# A minibinder against a winged helix-turn-helix regulator

The starting design is an 87-residue minibinder that rests helices 1 and 3 against a winged helix-turn-helix transcriptional regulator from Candidatus Methanofastidiosa. All structures here are models, and every effect on binding is predicted, not measured.

Target, possibly one domain of the protein: METRDENSVLTRTEMQIIKSLKLSFRTYDDLEKEGVGDSKTLNSAINALLSKRLMSQMIKENDLGYSTEYFLTPKGIEMSKILSLMRIYKFPDEGMTRMKLKILEFLDKEKKLEKITEFLDIEEAEVKRNLRVLVNTNLIKKEEDIYSITYPGGKFLSLFLK

Starting design: PMETKKQREELIASSATILKMILPKKDFPVIKEAKDMLNKVSNKDLYEIFAVFMKEGRKHEDTSDPDERKKIAKKVVAFVRKWKKKV

The predicted pose of the binder on its target:
Amino acid sequence: METRDENSVLTRTEMQIIKSLKLSFRTYDDLEKEGVGDSKTLNSAINALLSKRLMSQMIKENDLGYSTEYFLTPKGIEMSKILSLMRIYKFPDEGMTRMKLKILEFLDKEKKLEKITEFLDIEEAEVKRNLRVLVNTNLIKKEEDIYSITYPGGKFLSLFLK
Amino acid sequence: PMETKKQREELIASSATILKMILPKKDFPVIKEAKDMLNKVSNKDLYEIFAVFMKEGRKHEDTSDPDERKKIAKKVVAFVRKWKKKV
């Protein structure tokens, strides 16, 4: 994981693009029409997805010139299935963050809030905010003060552990 | 159409992944037949074949009728074998 204090590992826009490419080709214009973001946000997300090898591209020549068509790689196809089991609209814009991934990794076995707070060594209020997003998006579940990873949470994590 | 070796490998890998979603376990040997065939076709044909797999994948996902899913899988097997004969 990048260590330059960059917080996001997969933004909400990137997740939206992956969902739109499920079993489909999309051009840039197709993605733009779906309203996933302005041109700057969309270009940044496309470049990030290509860099992460979740998406690939093919340049197709036609009668009017060239067009770039985007498609999901096998890893991207797997991610699209996992995203379908989540409530991705409940992520803030920055989406999945390093902190949230660290929490998922720690929850390979269920933990009480106290153990998670001790592990992260940050304020409990901040821990609770991260946990709330993870619960709301269906990556973990809460029973009383005990947190555990869900099936989608485990699958999501495994794609980043390679 | 411009392609790199890596783009071809990714299309072939994504094709195999889609076939795994469509085909019952008994037809998984057909996936190897498809990969071998896709490595021999032109870039134009590779793109067209991949598009067909995506279209059939969408149909397979859009139905809950097990009989319709079986028809889709049978169609895909026949399609792969028809192309295999051409290479």

Helix 1 runs from target Arg53 past target Phe71 to the target helix bearing Pro74, Ile77 and Lys81. Helix 3 covers the target loop from Lys22 to Phe25 and reaches target Met58 and Lys60 on a strand.

Residues belong to the binder unless marked as the target's. Each design is compared with the parent, the best design up to that point.

## Helix 1 and the target's Leu23 loop

Design 1 carries K6E and S14T. Lys6 lies near the like-charged target Arg53, and Ser14 hydrogen-bonds to the backbone of target Leu72. The pair is computed to be unfavorable. Glu6 finds no stable partner despite its complementary charge. Thr14 keeps the backbone bond, but Glu10 loses its hydrogen bond to target Ser56, perhaps because the added methyl shifts the helix.

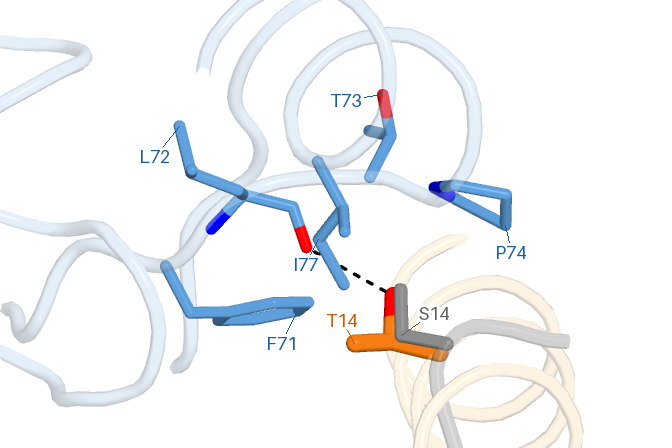
S14T, with the old side chain gray, the new one orange, and target residues including Phe71, Leu72 and Pro74 blue. The close-ups each come from a single predicted structure, whose polar contacts are dashed; some don't hold up in repeat predictions, and the text doesn't count them.

Design 2 combines I18F and M54N. Ile18 touches target Leu23, while Met54 on helix 3 spans target Leu23, Ser24 and Phe25. The result is computed to be strongly unfavorable. Phe18 makes no lasting contact, and Asn54 reaches only target Ser24. Arg58 also comes near the like-charged target Arg26. Lost hydrophobic cover over the loop is the likely cost.

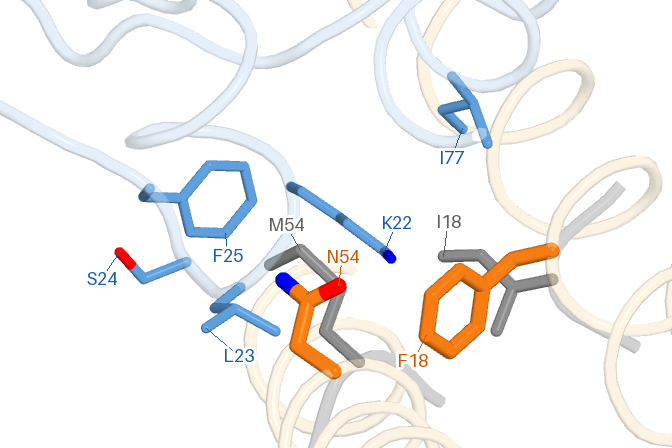
M54N and I18F beside target Leu23, Ser24, Phe25 and Ile77.

Design 3 introduces E10R and A13E. Glu10 forms a salt bridge with target Arg53 and a hydrogen bond with target Ser56, and Ala13 rests on target Pro74. These mutations are computed to be unfavorable. Glu13 still meets the proline, and Arg10 lies against target Ser56 and Phe71. However, both polar links are gone, and repulsion from target Arg53 probably adds to the loss.

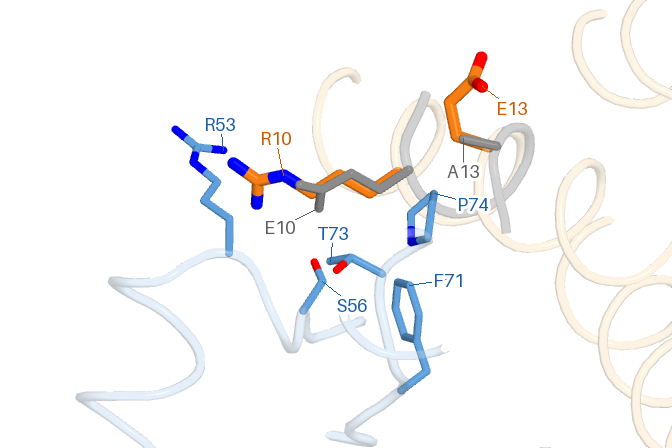
E10R and A13E with target Arg53, Ser56 and Pro74.

## The N-terminus and the end of helix 3

Design 4 pairs M2F with G57L. Met2, in the N-terminal loop, grazes target Ile59, and Gly57 only brushes target Leu23. The combination is computed to be unfavorable. Neither new side chain settles on the target. Ile18, Met21 and Met54 all lose target Leu23, and the first two pick up target Ile77, suggesting that bulk at position 57 displaces the loop.

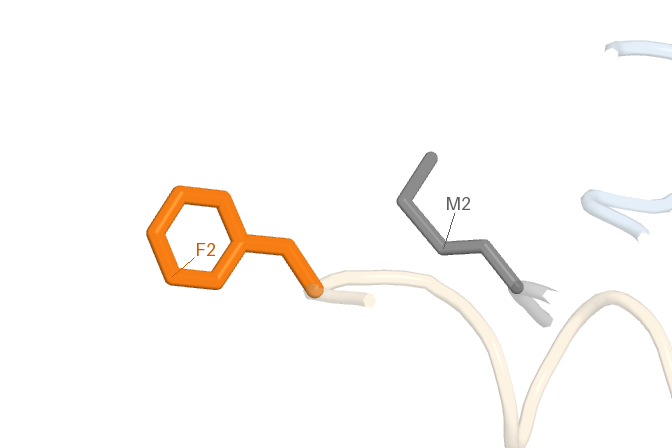
M2F, with the old binder laid onto the new pose and no target residue near enough to draw.

Design 5 takes M2F with D62A, replacing the same methionine and a helix 3 aspartate that has no regular target partner. This pairing is computed to be favorable and becomes the parent. Phe2 and Ala62 make no persistent contacts, though Tyr47 gains a hydrogen bond to target Lys60. The contacts at the mutated sites do not explain the gain.

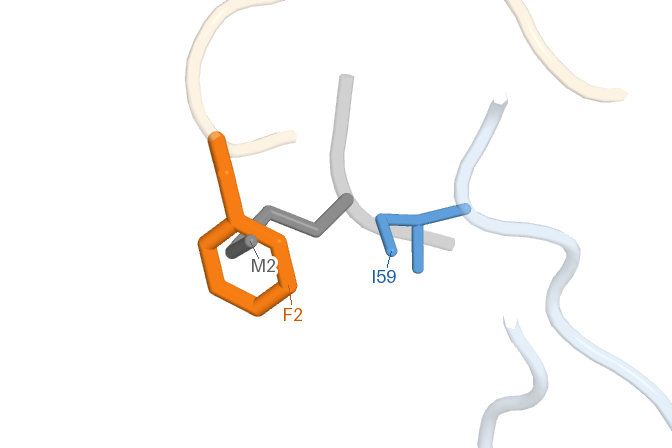
M2F near target Ile59, with the old binder laid onto the new pose.

## The two helices across the target's strands and loops

Design 6 adds S14I and L46M. Ser14 bonds to the backbone of target Leu72, while Leu46 on helix 3 has no steady part in the interface. The effect is computed to be strongly unfavorable. Ile14 touches target Phe71, Thr73 and Pro74, but Ala13 loses that proline and Met46 stays unengaged. Nonpolar contact seems a poor substitute for the serine's hydrogen bond.

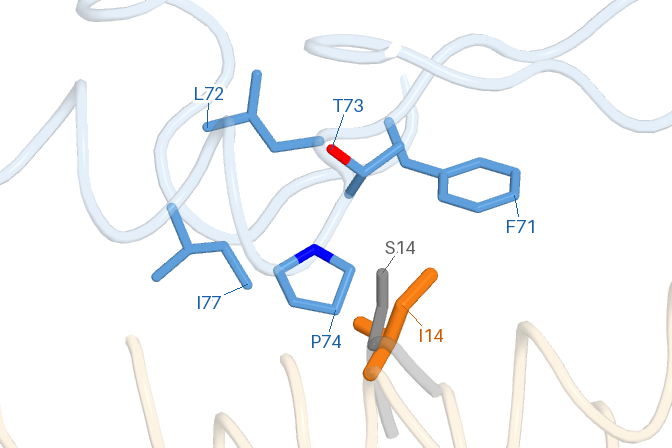
S14I among target Phe71, Leu72, Thr73 and Pro74.

Design 7 changes helix 3 with Y47F and R58Y. Tyr47 lies against target Phe25 and hydrogen-bonds to target Lys60, and Arg58 bonds to the backbone of target Leu23. Together they are computed to be strongly unfavorable mutations. Phe47 contacts target Phe25, Met58, Lys60 and Glu69, and Tyr58 leans on target Lys22 and Leu23. Both hydrogen bonds disappear, which plausibly outweighs the extra packing.

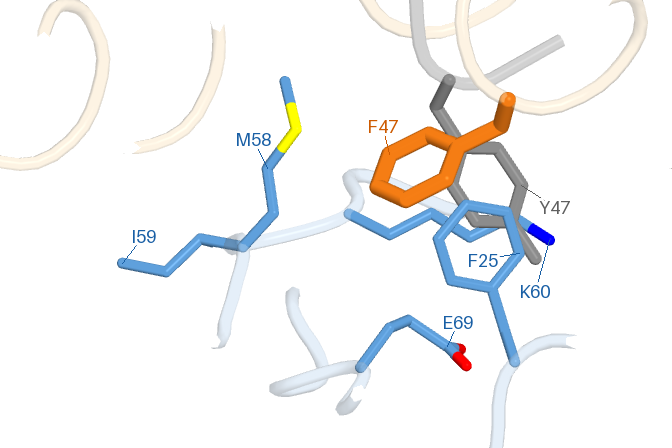
Y47F with target Phe25, Met58, Lys60 and Glu69.

Design 8 carries E10K and G57F. Glu10 pairs with target Arg53, and Gly57 sits at the edge of target Leu23. This design is computed to be strongly unfavorable, and its position on the target is too uncertain for contacts to be read. Lysine facing arginine, or a ring crowding the loop, could be responsible.

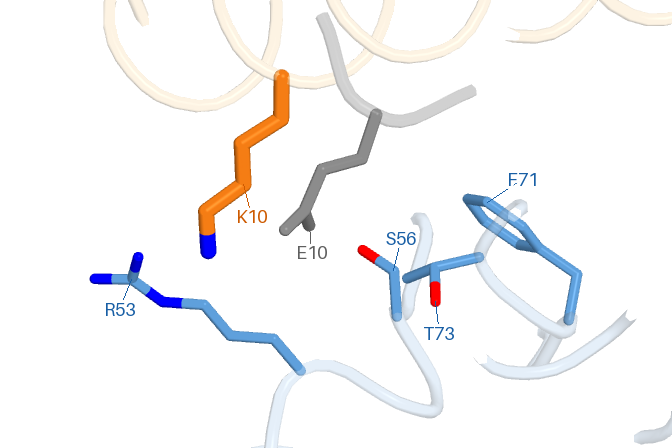
E10K near target Arg53, Ser56 and Phe71.

Design 9 makes S14W and A51W. Ser14 holds the backbone of target Leu72, and Ala51 on helix 3 skims target Phe25. The two tryptophans are computed to be strongly unfavorable. No reliable bound arrangement emerges, possibly because one or both sites lack room for an indole ring.

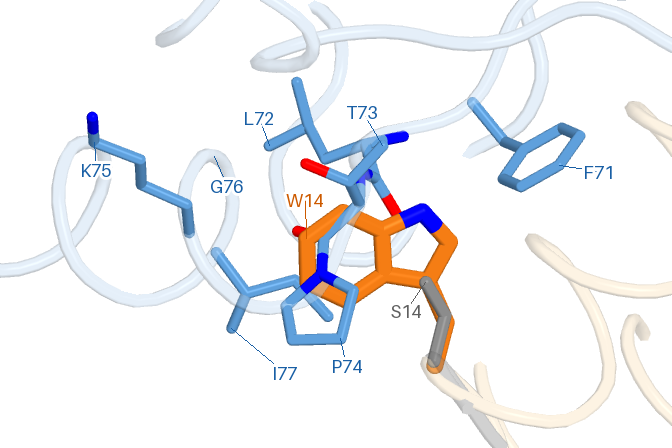
S14W laid onto the parent's pose, beside target Phe71 through Ile77.

Design 10 combines Y47F with R58E, replacing the residues that hydrogen-bond to target Lys60 and the backbone of target Leu23. The outcome is computed to be unfavorable. Phe47 spreads over the target's strands and Glu58 still touches target Leu23, but both bonds are lost and Phe50 leaves target Phe71. With Phe47 present, glutamate costs less than tyrosine at position 58, for reasons the contacts leave unclear.

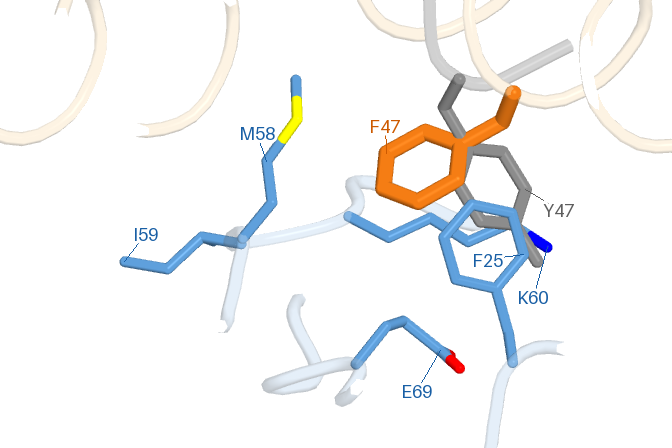
Y47F against target Phe25, Met58, Ile59, Lys60 and Glu69.

## Helix 1 from target Arg53 to Ile77

Design 11 joins S14I to T17M. Ser14 bonds to target Leu72, and Thr17, a turn along, touches target Ile77. The change is computed to be strongly unfavorable. Met17 extends over target Pro74, Ile77 and Glu78, while Ile14 again trades the backbone bond for packing. Gln7, Glu10 and Leu11 each lose a contact. The resemblance to design 6 points to isoleucine unseating the helix, although neither design isolates it.

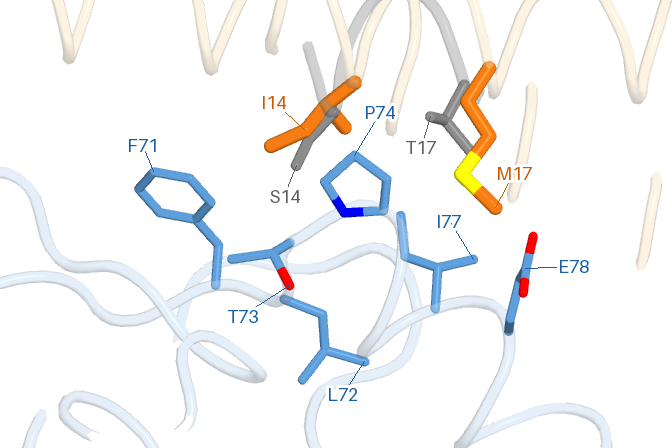
S14I and T17M with target Leu72, Pro74, Ile77 and Glu78.

Design 12 has E10Q and E61F. Glu10 and Glu61, the latter on helix 3, form salt bridges with target Arg53 and Lys22, respectively. Replacing both is computed to be strongly unfavorable. Gln10 lies against target Ser56, Phe71 and Thr73, and Phe61 against target Leu23. Both side chains stay in contact, so the missing charge pairs and the lost hydrogen bond to target Ser56 are the likely causes.

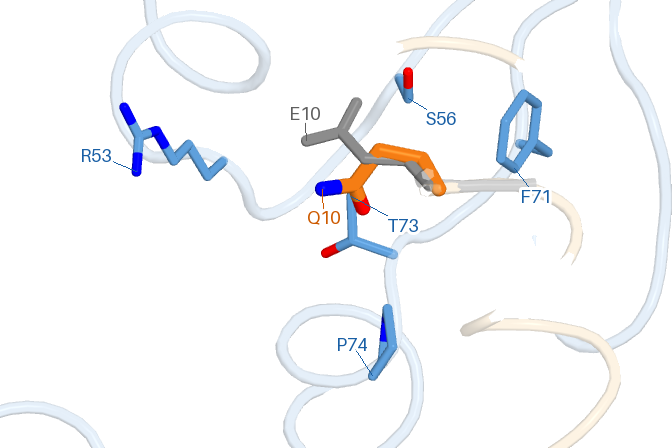
E10Q beside target Arg53, Ser56, Phe71 and Thr73.

Design 13 uses E10W and S14L, at the residues linked to target Arg53, Ser56 and Leu72. It is computed to be strongly unfavorable, with no dependable placement on the target. Neither replacement can reproduce the original polar links, and their bulk may also obstruct the helix.

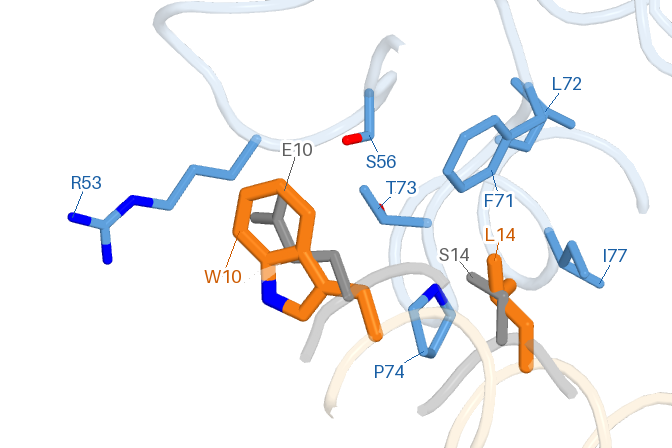
S14L and E10W with target Arg53, Ser56, Phe71 and Leu72.

## Around target Phe25 and the Ser56 strand

Design 14 carries Q7S and M54F. Gln7 on helix 1 touches target Gln57, and Met54 covers target Leu23 through Phe25. The pair is computed to be unfavorable. Ser7 gains a hydrogen bond to the backbone of target Gln57, and Phe54 keeps the methionine's partners. Yet Leu11 and Met21 lose packing, and Tyr47 loses its bond to target Lys60, so the cost may lie in a shifted fit.

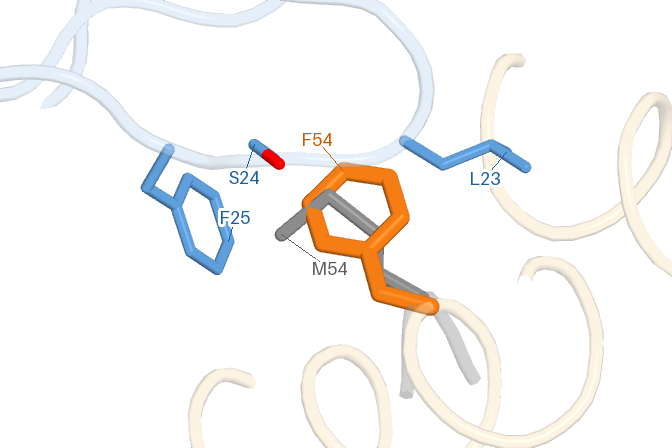
M54F against target Leu23, Ser24 and Phe25.

Design 15 makes the single mutation E10D. Glu10 pairs with target Arg53, bonds to target Ser56 and touches target Phe71. Shortening it is computed to be favorable, and Asp10 enters the parent. All of those interactions remain. With one methylene fewer, aspartate may hold the same charge in place while giving up less flexibility.

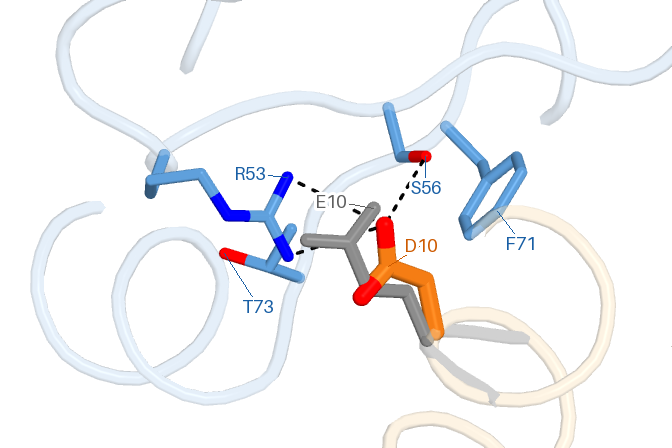
E10D with target Arg53, Ser56, Phe71 and Thr73.

Design 16 adds E3M and L11M. Glu3, in the N-terminal loop, has no consistent partner, and Leu11 on helix 1 touches target Met58 and Phe71. These mutations are computed to be favorable and are kept. Met11 now lies against target Phe25 and Phe71, while Met3 and Pro1 cover target Met58. Phe2 gains a backbone-to-backbone hydrogen bond with target Ile59. The N-terminus appears to extend the interface along the strand, though the credit cannot be divided between the mutations.

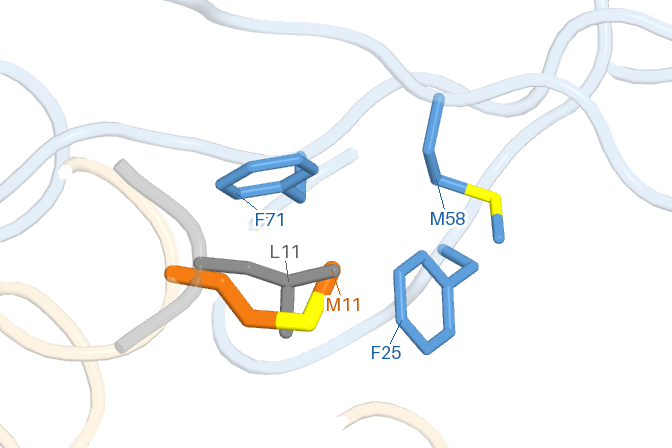
L11M among target Phe25, Met58 and Phe71.

## The whole interface

Design 16 is the best overall. Its mutations, M2F, E3M, E10D, L11M and D62A, are together computed to be strongly favorable relative to the start, and its interface is modeled with confidence.

Final design: PFMTKKQREDMIASSATILKMILPKKDFPVIKEAKDMLNKVSNKDLYEIFAVFMKEGRKHEATSDPDERKKIAKKVVAFVRKWKKKV

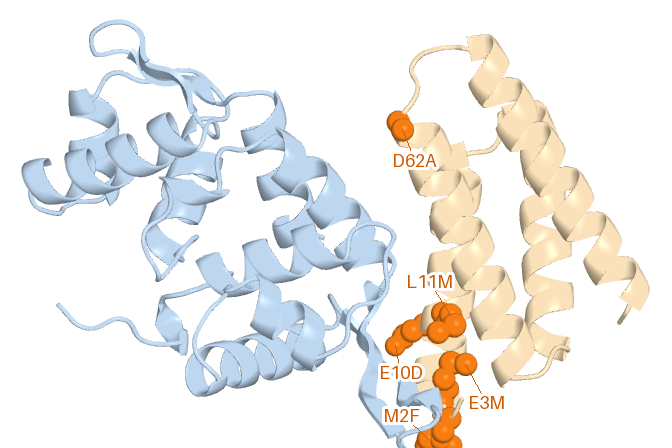
The final complex, with the target pale blue, the binder pale orange and side chains that differ from the start as orange spheres.

The predictions favor two compact polar residues on helix 1: an acid at position 10, preferably aspartate, for target Arg53 and Ser56, and serine at 14 for the backbone of target Leu72. On helix 3 they favor keeping Tyr47 for target Lys60 and Glu69, Arg58 for the backbone of target Leu23, and Glu61 for target Lys22.

Around these, the preferred model uses nonpolar side chains. Met11 and Phe50 meet target Phe25 and Phe71, Ile18 and Met54 cover target Leu23, and a hydrophobic N-terminus follows target Met58 and Ile59.

Most of the evidence comes from paired mutations, but the predictions argue against a neutral or positive residue at 10, bulk at 14 or 57, and exchanging hydrogen bonds or salt bridges for extra packing.